Mutating a minibinder against a head-tail adaptor protein

The target was a head-tail adaptor protein from Alphaproteobacteria.

Target sequence: MNAFAAGINAIFADPNMARAALHRAGGAGDGAPVRVIFRAPDRIANWNEGRFVTDTIFIDVRVSDVAVLSTGDTFEIDGDLFEVRSDPVRDRERLCWAAEVREL

Starting minibinder sequence: DNSKIYKKAKEFLEAFAEANGIDIDKVSPKELLKMYLKDLKKSIKELPASSTSGRLYRLQYDYAKRVLEAIEEEEEEQ

Predicted starting complex, target first:
């Protein structure tokens, strides 16, 4: 195992870096337990100051945990549901999926 | 506490040392971690931050740097 791959595994195992989730292909079934990195923007809404805050949410999951990740798949994190919105992207080494999700 | 912190990094530092022909008996864990951070920085220069790979390399750099900082803080307490 190369150093980068070992470092990715260390990050996903760290409770400060990754969270427990249930992955459901096509949003169906009981779900499979996986670890994910949840990336949500800081929610600062201030209509009167003209600030613009994106609420795009991303999830990273290892390819070893989810071999195929598709639009319509869901992740459940602490009871909240998120749906994969657009085609997920893998890194060059095919270690992780990165996906834009929306909260259902 | 230093041994717990090193255990978090152990597998990727050992893999790094093996790939580069570094004798882990002759290099402290702290020094090896500094060498790994330098190597990650070289990779980061070649990868756009907007790419999934570039983001993951930067994430690993930040993670490894926090491990180094924890080791250095523990040494200052001794």
């Amino acid at each position: 195992m190369n150093a980068f791959a070992a470092g990715i595994n260390a990050i996903f195992a760290d409770p400060n870096m990754a969270r427990a989730a249930l992955h459901r292909a096509g949003g169906a079934g009981d779900g499979a337990p996986v670890r994910v990195i949840f990336r949500a923007p800081d929610r600062i809404a201030n209509w009167n100051e003209g600030r613009f805050v994106t609420d795009t949410i991303f999830i990273d999951v290892r390819v070893s945990d989810v071999a195929v990740l598709s639009t319509g798949d869901t992740f459940e994190i602490d009871g909240d549901l998120f749906e994969v919105r657009s085609d997920p992207v893998r890194d060059r080494e095919r270690l992780c999926w990165a996906a834009e999700v929306r909260e259902l | 506490d230093n041994s717990k912190i090193y255990k978090k990094a152990k597998e990727f530092l050992e893999a790094f040392a093996e790939a580069n022909g570094i004798d882990i008996d002759k290099v402290s864990p702290k020094e090896l971690l500094k060498m790994y951070l330098k190597d990650l920085k070289k990779s980061i220069k070649e990868l756009p931050a907007s790419s999934t790979s570039g983001r993951l390399y930067r994430l690993q750099y930040d993670y490894a740097k926090r491990v180094l900082e924890a080791i250095e803080e523990e040494e200052e307490e001794q």

All structures and outcomes described here were predicted by computation, and none was measured in an experiment.

The first mutant carried A19E, in helix 1 of the binder, and the modelled interface improved. Ala19 had made no consistent contact with the target, whereas Glu19 lay against the target's Asn2 and Ala3 and formed a hydrogen bond to the Ala3 backbone. Backbone amides at the start of a helix often lack partners, so a carboxylate probably suited this spot. The mutant became the parent, the design on which further mutations were made and against which they were judged.

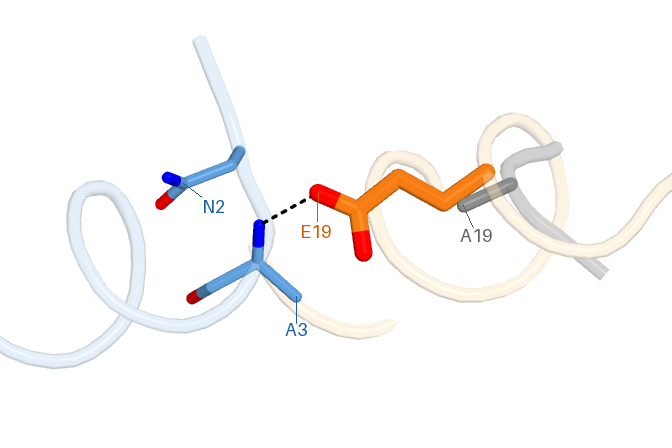
A19E beside target Asn2 and Ala3, with the old side chain in gray, the new one in orange and the target's residues in blue. Here and below, any dashes link polar atoms that lie close in one sampled model; some don't hold up in repeat predictions, and the text doesn't count them.

With L56Y, in helix 3, the modelled interface deteriorated sharply. Leu56 had nestled against the target's Ile8, Asp91 and Cys96. Tyrosine kept those neighbors, reached target Phe4 and hydrogen-bonded to target Asp60, while binder Ala15 picked up target Asn2. However, the binder lost the hydrogen bonds from Tyr57 to target Glu93 and from Tyr63 to target Asp14, along with the contact between Leu59 and target Ile11. The bulky ring may have gained its contacts by unseating the rest of the helix.

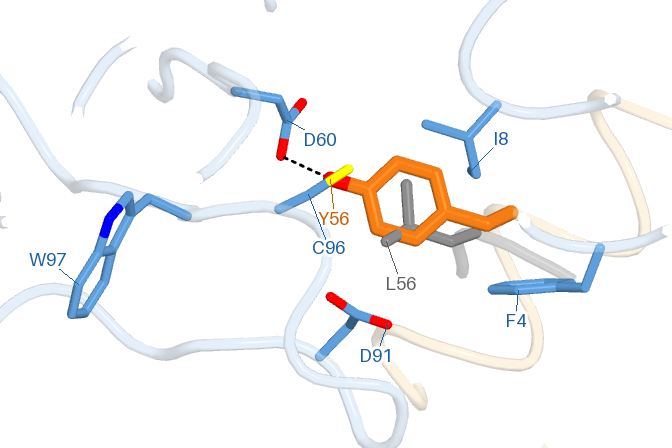
L56Y among target Phe4, Ile8, Asp60, Asp91 and Cys96.

F12W enlarged an aromatic side chain in helix 1, and the modelled interface deteriorated. Phe12 had rested on the target's Ala6 and Gly7, and tryptophan covered Ala10 as well, but binder Tyr36 lost its hydrogen bond to the backbone of target Ala3. Such small target residues let a helix come close, and the larger ring may have disturbed that approach.

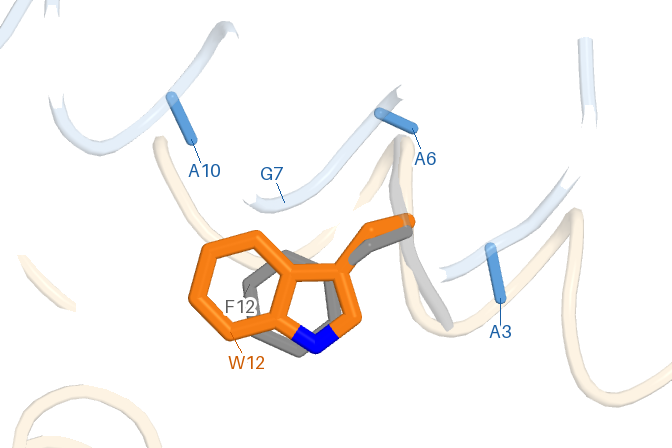
F12W facing target Ala3, Ala6, Gly7 and Ala10.

The helix 3 mutation Q60R brought a large deterioration of the modelled interface. The binder's Gln60 had hydrogen-bonded to the backbone of target Phe4 while fitting against Phe4 and Gly7. The arginine mutant could not be placed reliably on the target, so its contacts were unknown. A longer, charged side chain plausibly had no room so near the target's backbone.

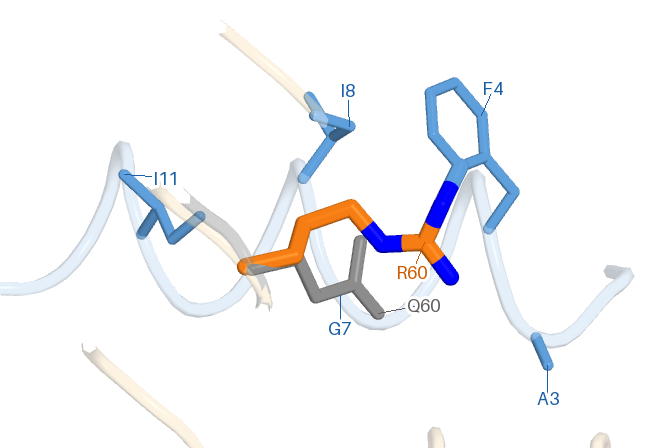
Q60R with target Phe4, Gly7, Ile8 and Ile11.

K8N, in helix 1, left the modelled interface essentially unchanged. Lys8 had formed a salt bridge with target Asp14, whereas the shorter, neutral asparagine only grazed target Ala10. The salt bridge apparently contributed little, as is common for charge pairs open to water. With no gain, the parent kept Lys8.

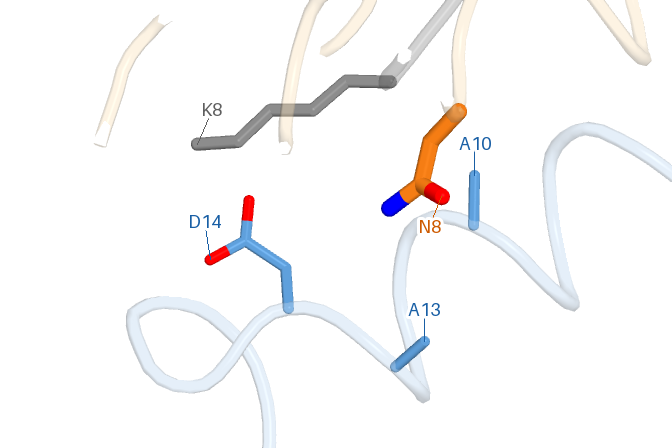
K8N near target Ala10, Ala13 and Asp14.

When L56E put an acidic residue into helix 3, the modelled interface deteriorated severely. Leucine's fit against target Ile8, Asp91 and Cys96 gave way to a complex with no dependable predicted arrangement. Burying a carboxylate beside nonpolar side chains is costly, and the negative charge of target Asp91 probably added repulsion.

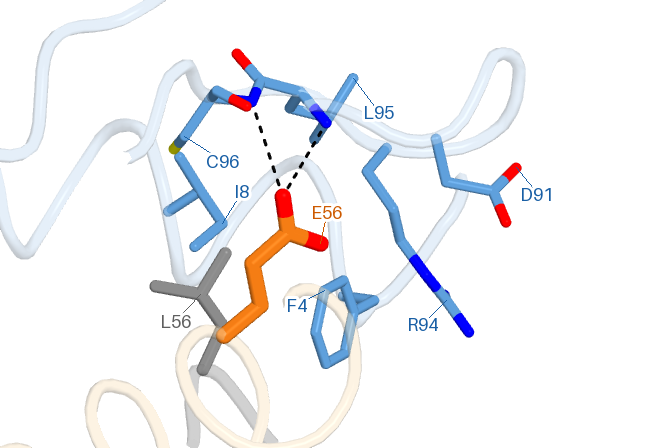
L56E with target Phe4, Ile8, Asp91 and Cys96.

After T52V, in helix 3, the modelled interface held roughly steady. Thr52 had touched target Asp91, and the similarly sized valine also met the target's Val89, Arg90 and Ala98. The threonine hydroxyl therefore seemed dispensable, but the wider contact brought no clear benefit, and the mutation was not carried forward.

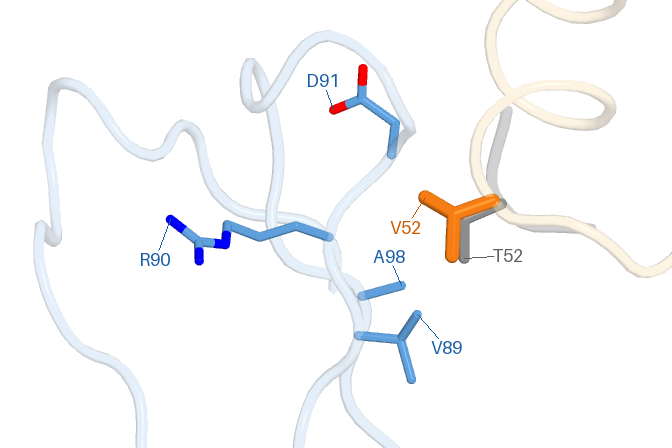
T52V beside target Val89, Arg90, Asp91 and Ala98.

R55H, also in helix 3, made the modelled interface deteriorate greatly. Arg55 had lain along target Arg39, despite their like charges, and formed a salt bridge with target Asp60. Histidine hydrogen-bonded to both, but the salt bridge disappeared, and binder Leu59 lost touch with target Ile11. A shorter, mostly neutral ring was apparently a poor substitute for a long, positive side chain.

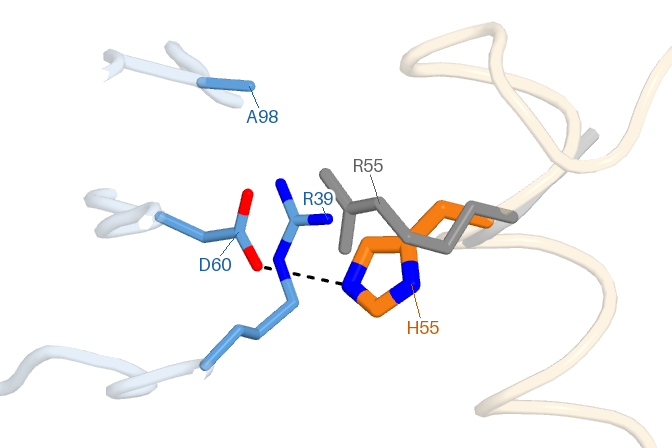
R55H with target Arg39, Asp60 and Ala98.

The next mutant carried L47K, in a binder loop, and its modelled interface deteriorated. Leu47 had leaned against target Arg92, and lysine placed a positive charge near that arginine. Binder Leu56 gained contact with target Phe4, and binder Tyr63 with target Ala10, but Tyr63 lost its hydrogen bond to target Asp14 and binder Tyr36 came away from target Ala3. Repulsion at the loop may have shifted the binder as a whole.

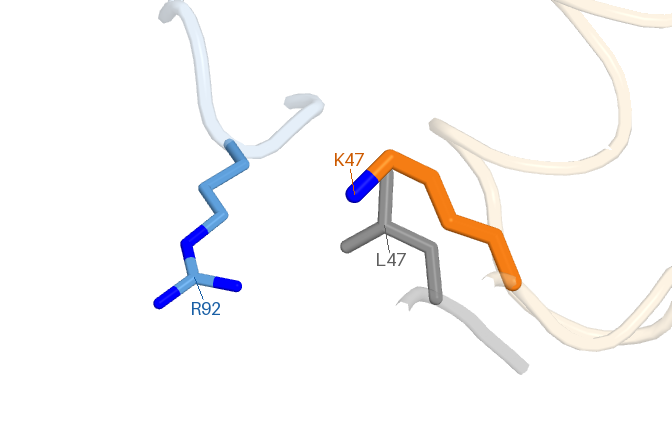
L47K next to target Arg92.

L56M exchanged one nonpolar residue for another in helix 3, and the modelled interface deteriorated steeply. Methionine kept leucine's contacts with target Ile8 and Cys96 but touched target Asp60 in place of Asp91. So small a shift did not explain so large a loss. Taken with the tyrosine and glutamate mutants, it suggested that the site favored leucine's compact, branched shape as well as its nonpolar character.

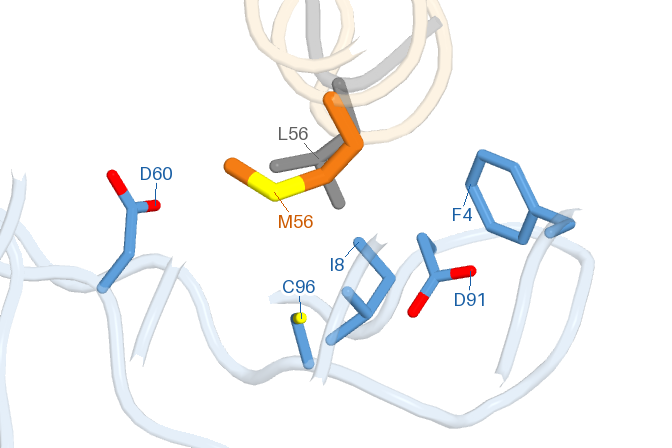
L56M among target Ile8, Asp60, Asp91 and Cys96.

With E19H, in helix 1, the modelled interface deteriorated. Glu19 had contacted target Asn2 and Ala3 and hydrogen-bonded to the Ala3 backbone, while histidine, like the original alanine, found no lasting partner. This supported the idea that glutamate's reach and charge mattered, and that simply being larger or more polar than alanine was not enough.

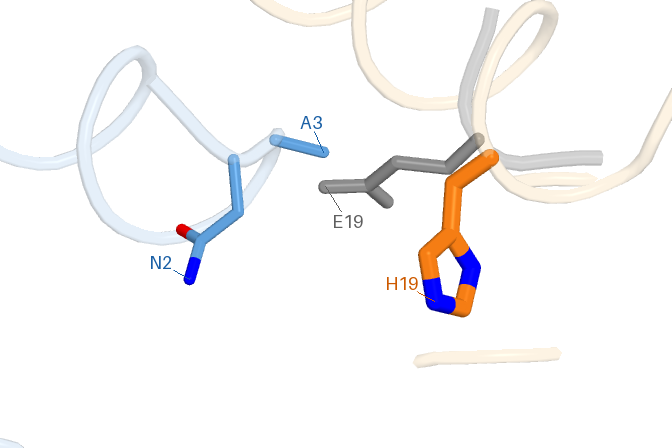
E19H near target Asn2 and Ala3.

T52I, in helix 3, led the modelled interface to deteriorate. Like valine, isoleucine extended threonine's contact with target Asp91 to Val89, Arg90 and Ala98, and binder Phe12 also gained target Ala3. The contacts alone did not account for the result. Since valine had been tolerated, isoleucine's extra carbon may have exceeded the available space.

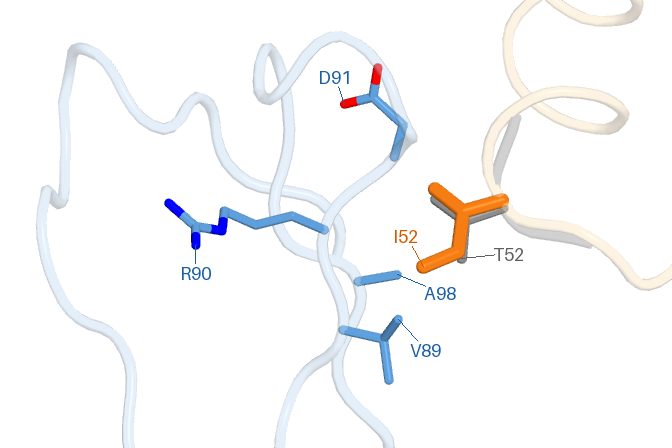
T52I beside target Val89, Arg90, Asp91 and Ala98.

Y63F removed a hydroxyl from helix 3, and the modelled interface deteriorated. The ring still lay against the target's Ile11, Asp14 and Met17 and now met Ala10, but it could no longer hydrogen-bond to Asp14. Elsewhere, binder Leu56 gained target Phe4, while binder Tyr36 lost both its packing and its hydrogen bond with target Ala3. The hydroxyl probably helped hold the binder in register.

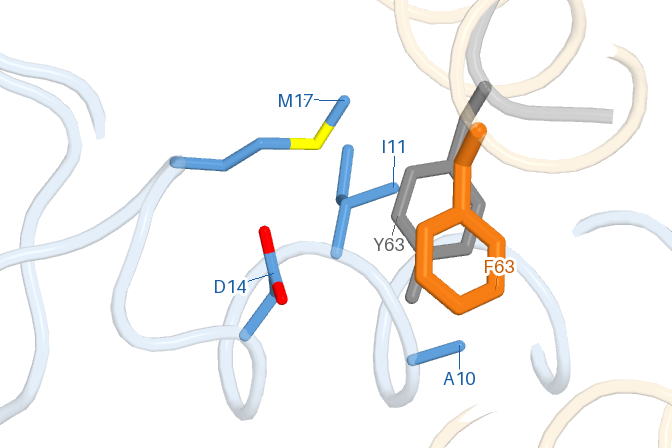
Y63F facing target Ala10, Ile11, Asp14 and Met17.

Reversing a charge in helix 3 with R55D caused a large deterioration of the modelled interface. Aspartate formed a salt bridge with target Arg39, replacing arginine's bridge to target Asp60. The binder's Thr52, Leu56 and Leu59 gained contacts with the target's Val89, Phe4 and Ile37, respectively, but its Tyr36, Tyr57 and Tyr63 all lost their hydrogen bonds to the target. Pairing a short acid with Arg39 may have drawn the binder out of position.

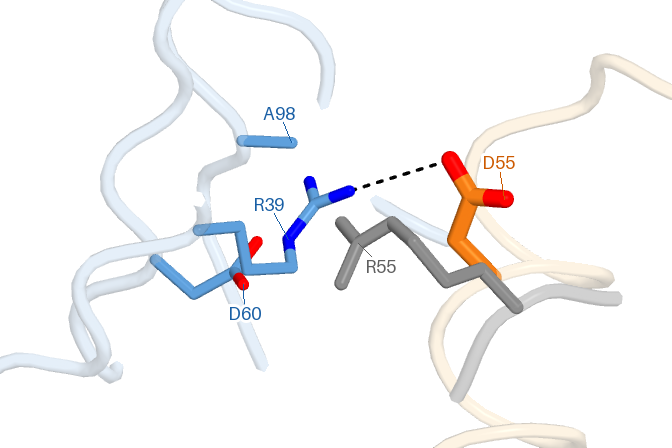
R55D with target Arg39, Asp60 and Ala98.

In the mutant bearing Q60K, in helix 3, the modelled interface deteriorated drastically. As with arginine, no trustworthy placement on the target emerged. Glutamine's neutral amide had bonded to the backbone of target Phe4 and sat close to Gly7, and the two mutants together suggested that this snug site disfavored long, positively charged side chains.

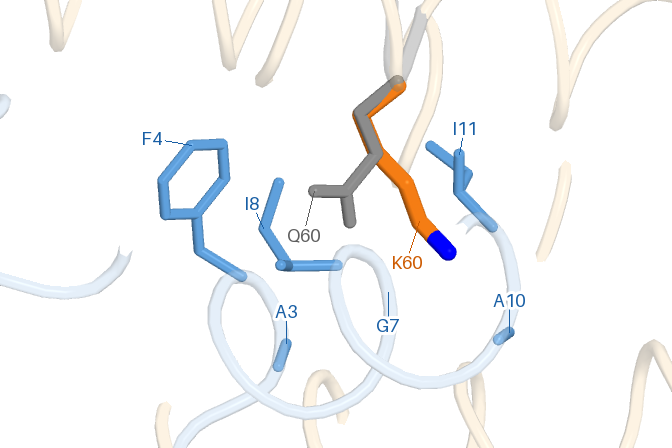
The Q60K mutant laid onto the parent's pose, with target Phe4, Gly7, Ile8 and Ile11.

E11Q, in helix 1, made no appreciable difference to the modelled interface. Glutamate and glutamine each only brushed target Ala6, so the charge at this peripheral position seemed unimportant. The parent retained Glu11.

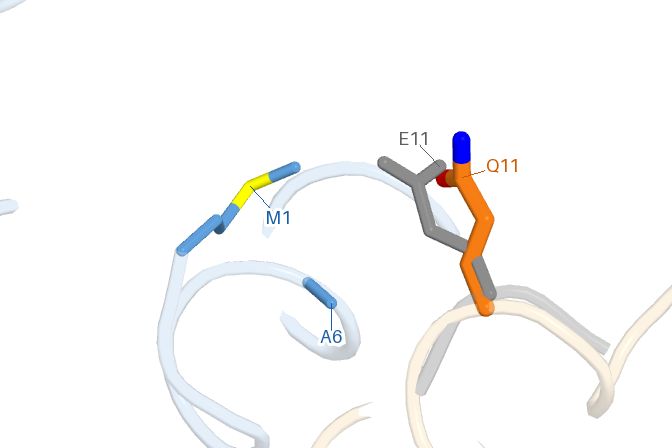
E11Q near target Met1 and Ala6.

Following R55Q, in helix 3, the modelled interface deteriorated sharply. Glutamine hydrogen-bonded to target Arg39 but lacked arginine's salt bridge with target Asp60. Histidine, aspartate and glutamine had each removed the like-charge pairing with Arg39, and each had fared far worse, which pointed to the bridge to Asp60 as the more important interaction.

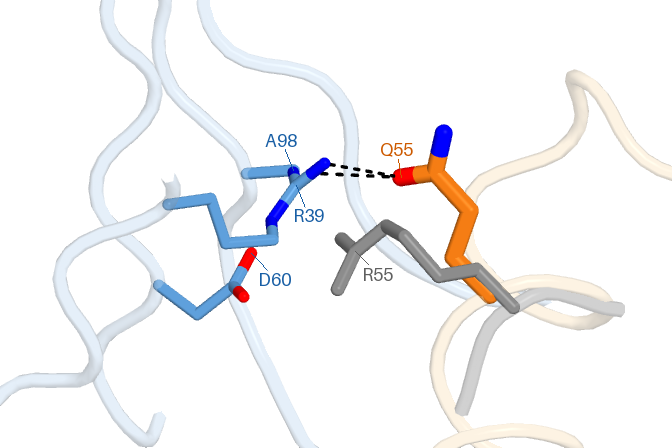
R55Q with target Arg39, Asp60 and Ala98.

R66S shortened a side chain in helix 3, and the modelled interface improved. Arg66 had only skimmed target Met17, and serine made no persistent contact, so no new interaction explained the gain. Removing a long, flexible, charged residue from the rim may have helped. This mutant became the parent.

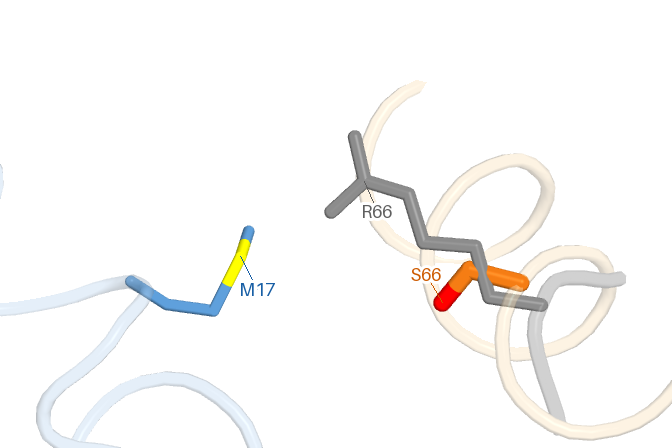
R66S near target Met17.

The best design overall was A19E+R66S. Its modelled interface was improved over that of the starting design and was predicted with confidence.

Final minibinder sequence: DNSKIYKKAKEFLEAFAEENGIDIDKVSPKELLKMYLKDLKKSIKELPASSTSGRLYRLQYDYAKSVLEAIEEEEEEQ

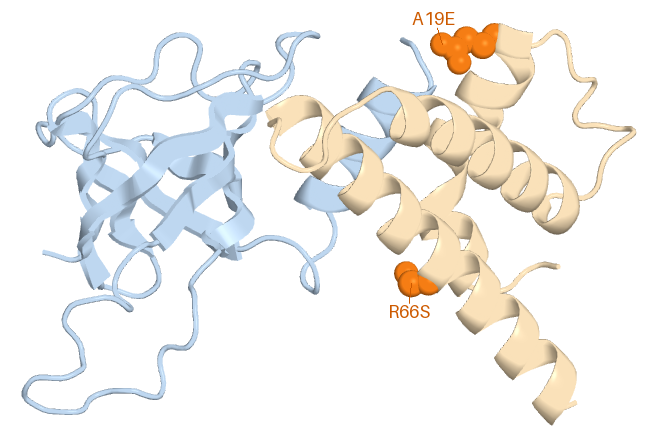
The whole final complex, with the target in pale blue, the binder in pale orange and the side chains of A19E+R66S as orange spheres.

Against this target, the predictions favored an interface centered on binder helix 3. They called for arginine at position 55 to pair with target Asp60, leucine at 56 to fit against target Ile8, Asp91 and Cys96, and neutral glutamine at 60 to bond to the backbone of target Phe4. Every replacement tried at these positions was strongly disfavored. Tyrosine was preferred at 63, where its hydroxyl met target Asp14. The binder's Tyr36, Ser53 and Tyr57 supplied further hydrogen bonds and Leu59 lay against target Ile11, although none of these was tested by mutation.

Around that core, the predictions favored glutamate at binder position 19 for the backbone of target Ala3, phenylalanine over tryptophan at 12, and serine over arginine at 66. Positions 8 and 11 tolerated neutral amides, and 52 accepted threonine or valine. The changes to avoid, as modelled, were added bulk at 12, 52 or 56, a negative charge at 56, a positive charge at 47 or 60, and new contacts gained at the expense of the Arg55 salt bridge or the tyrosine hydrogen bonds.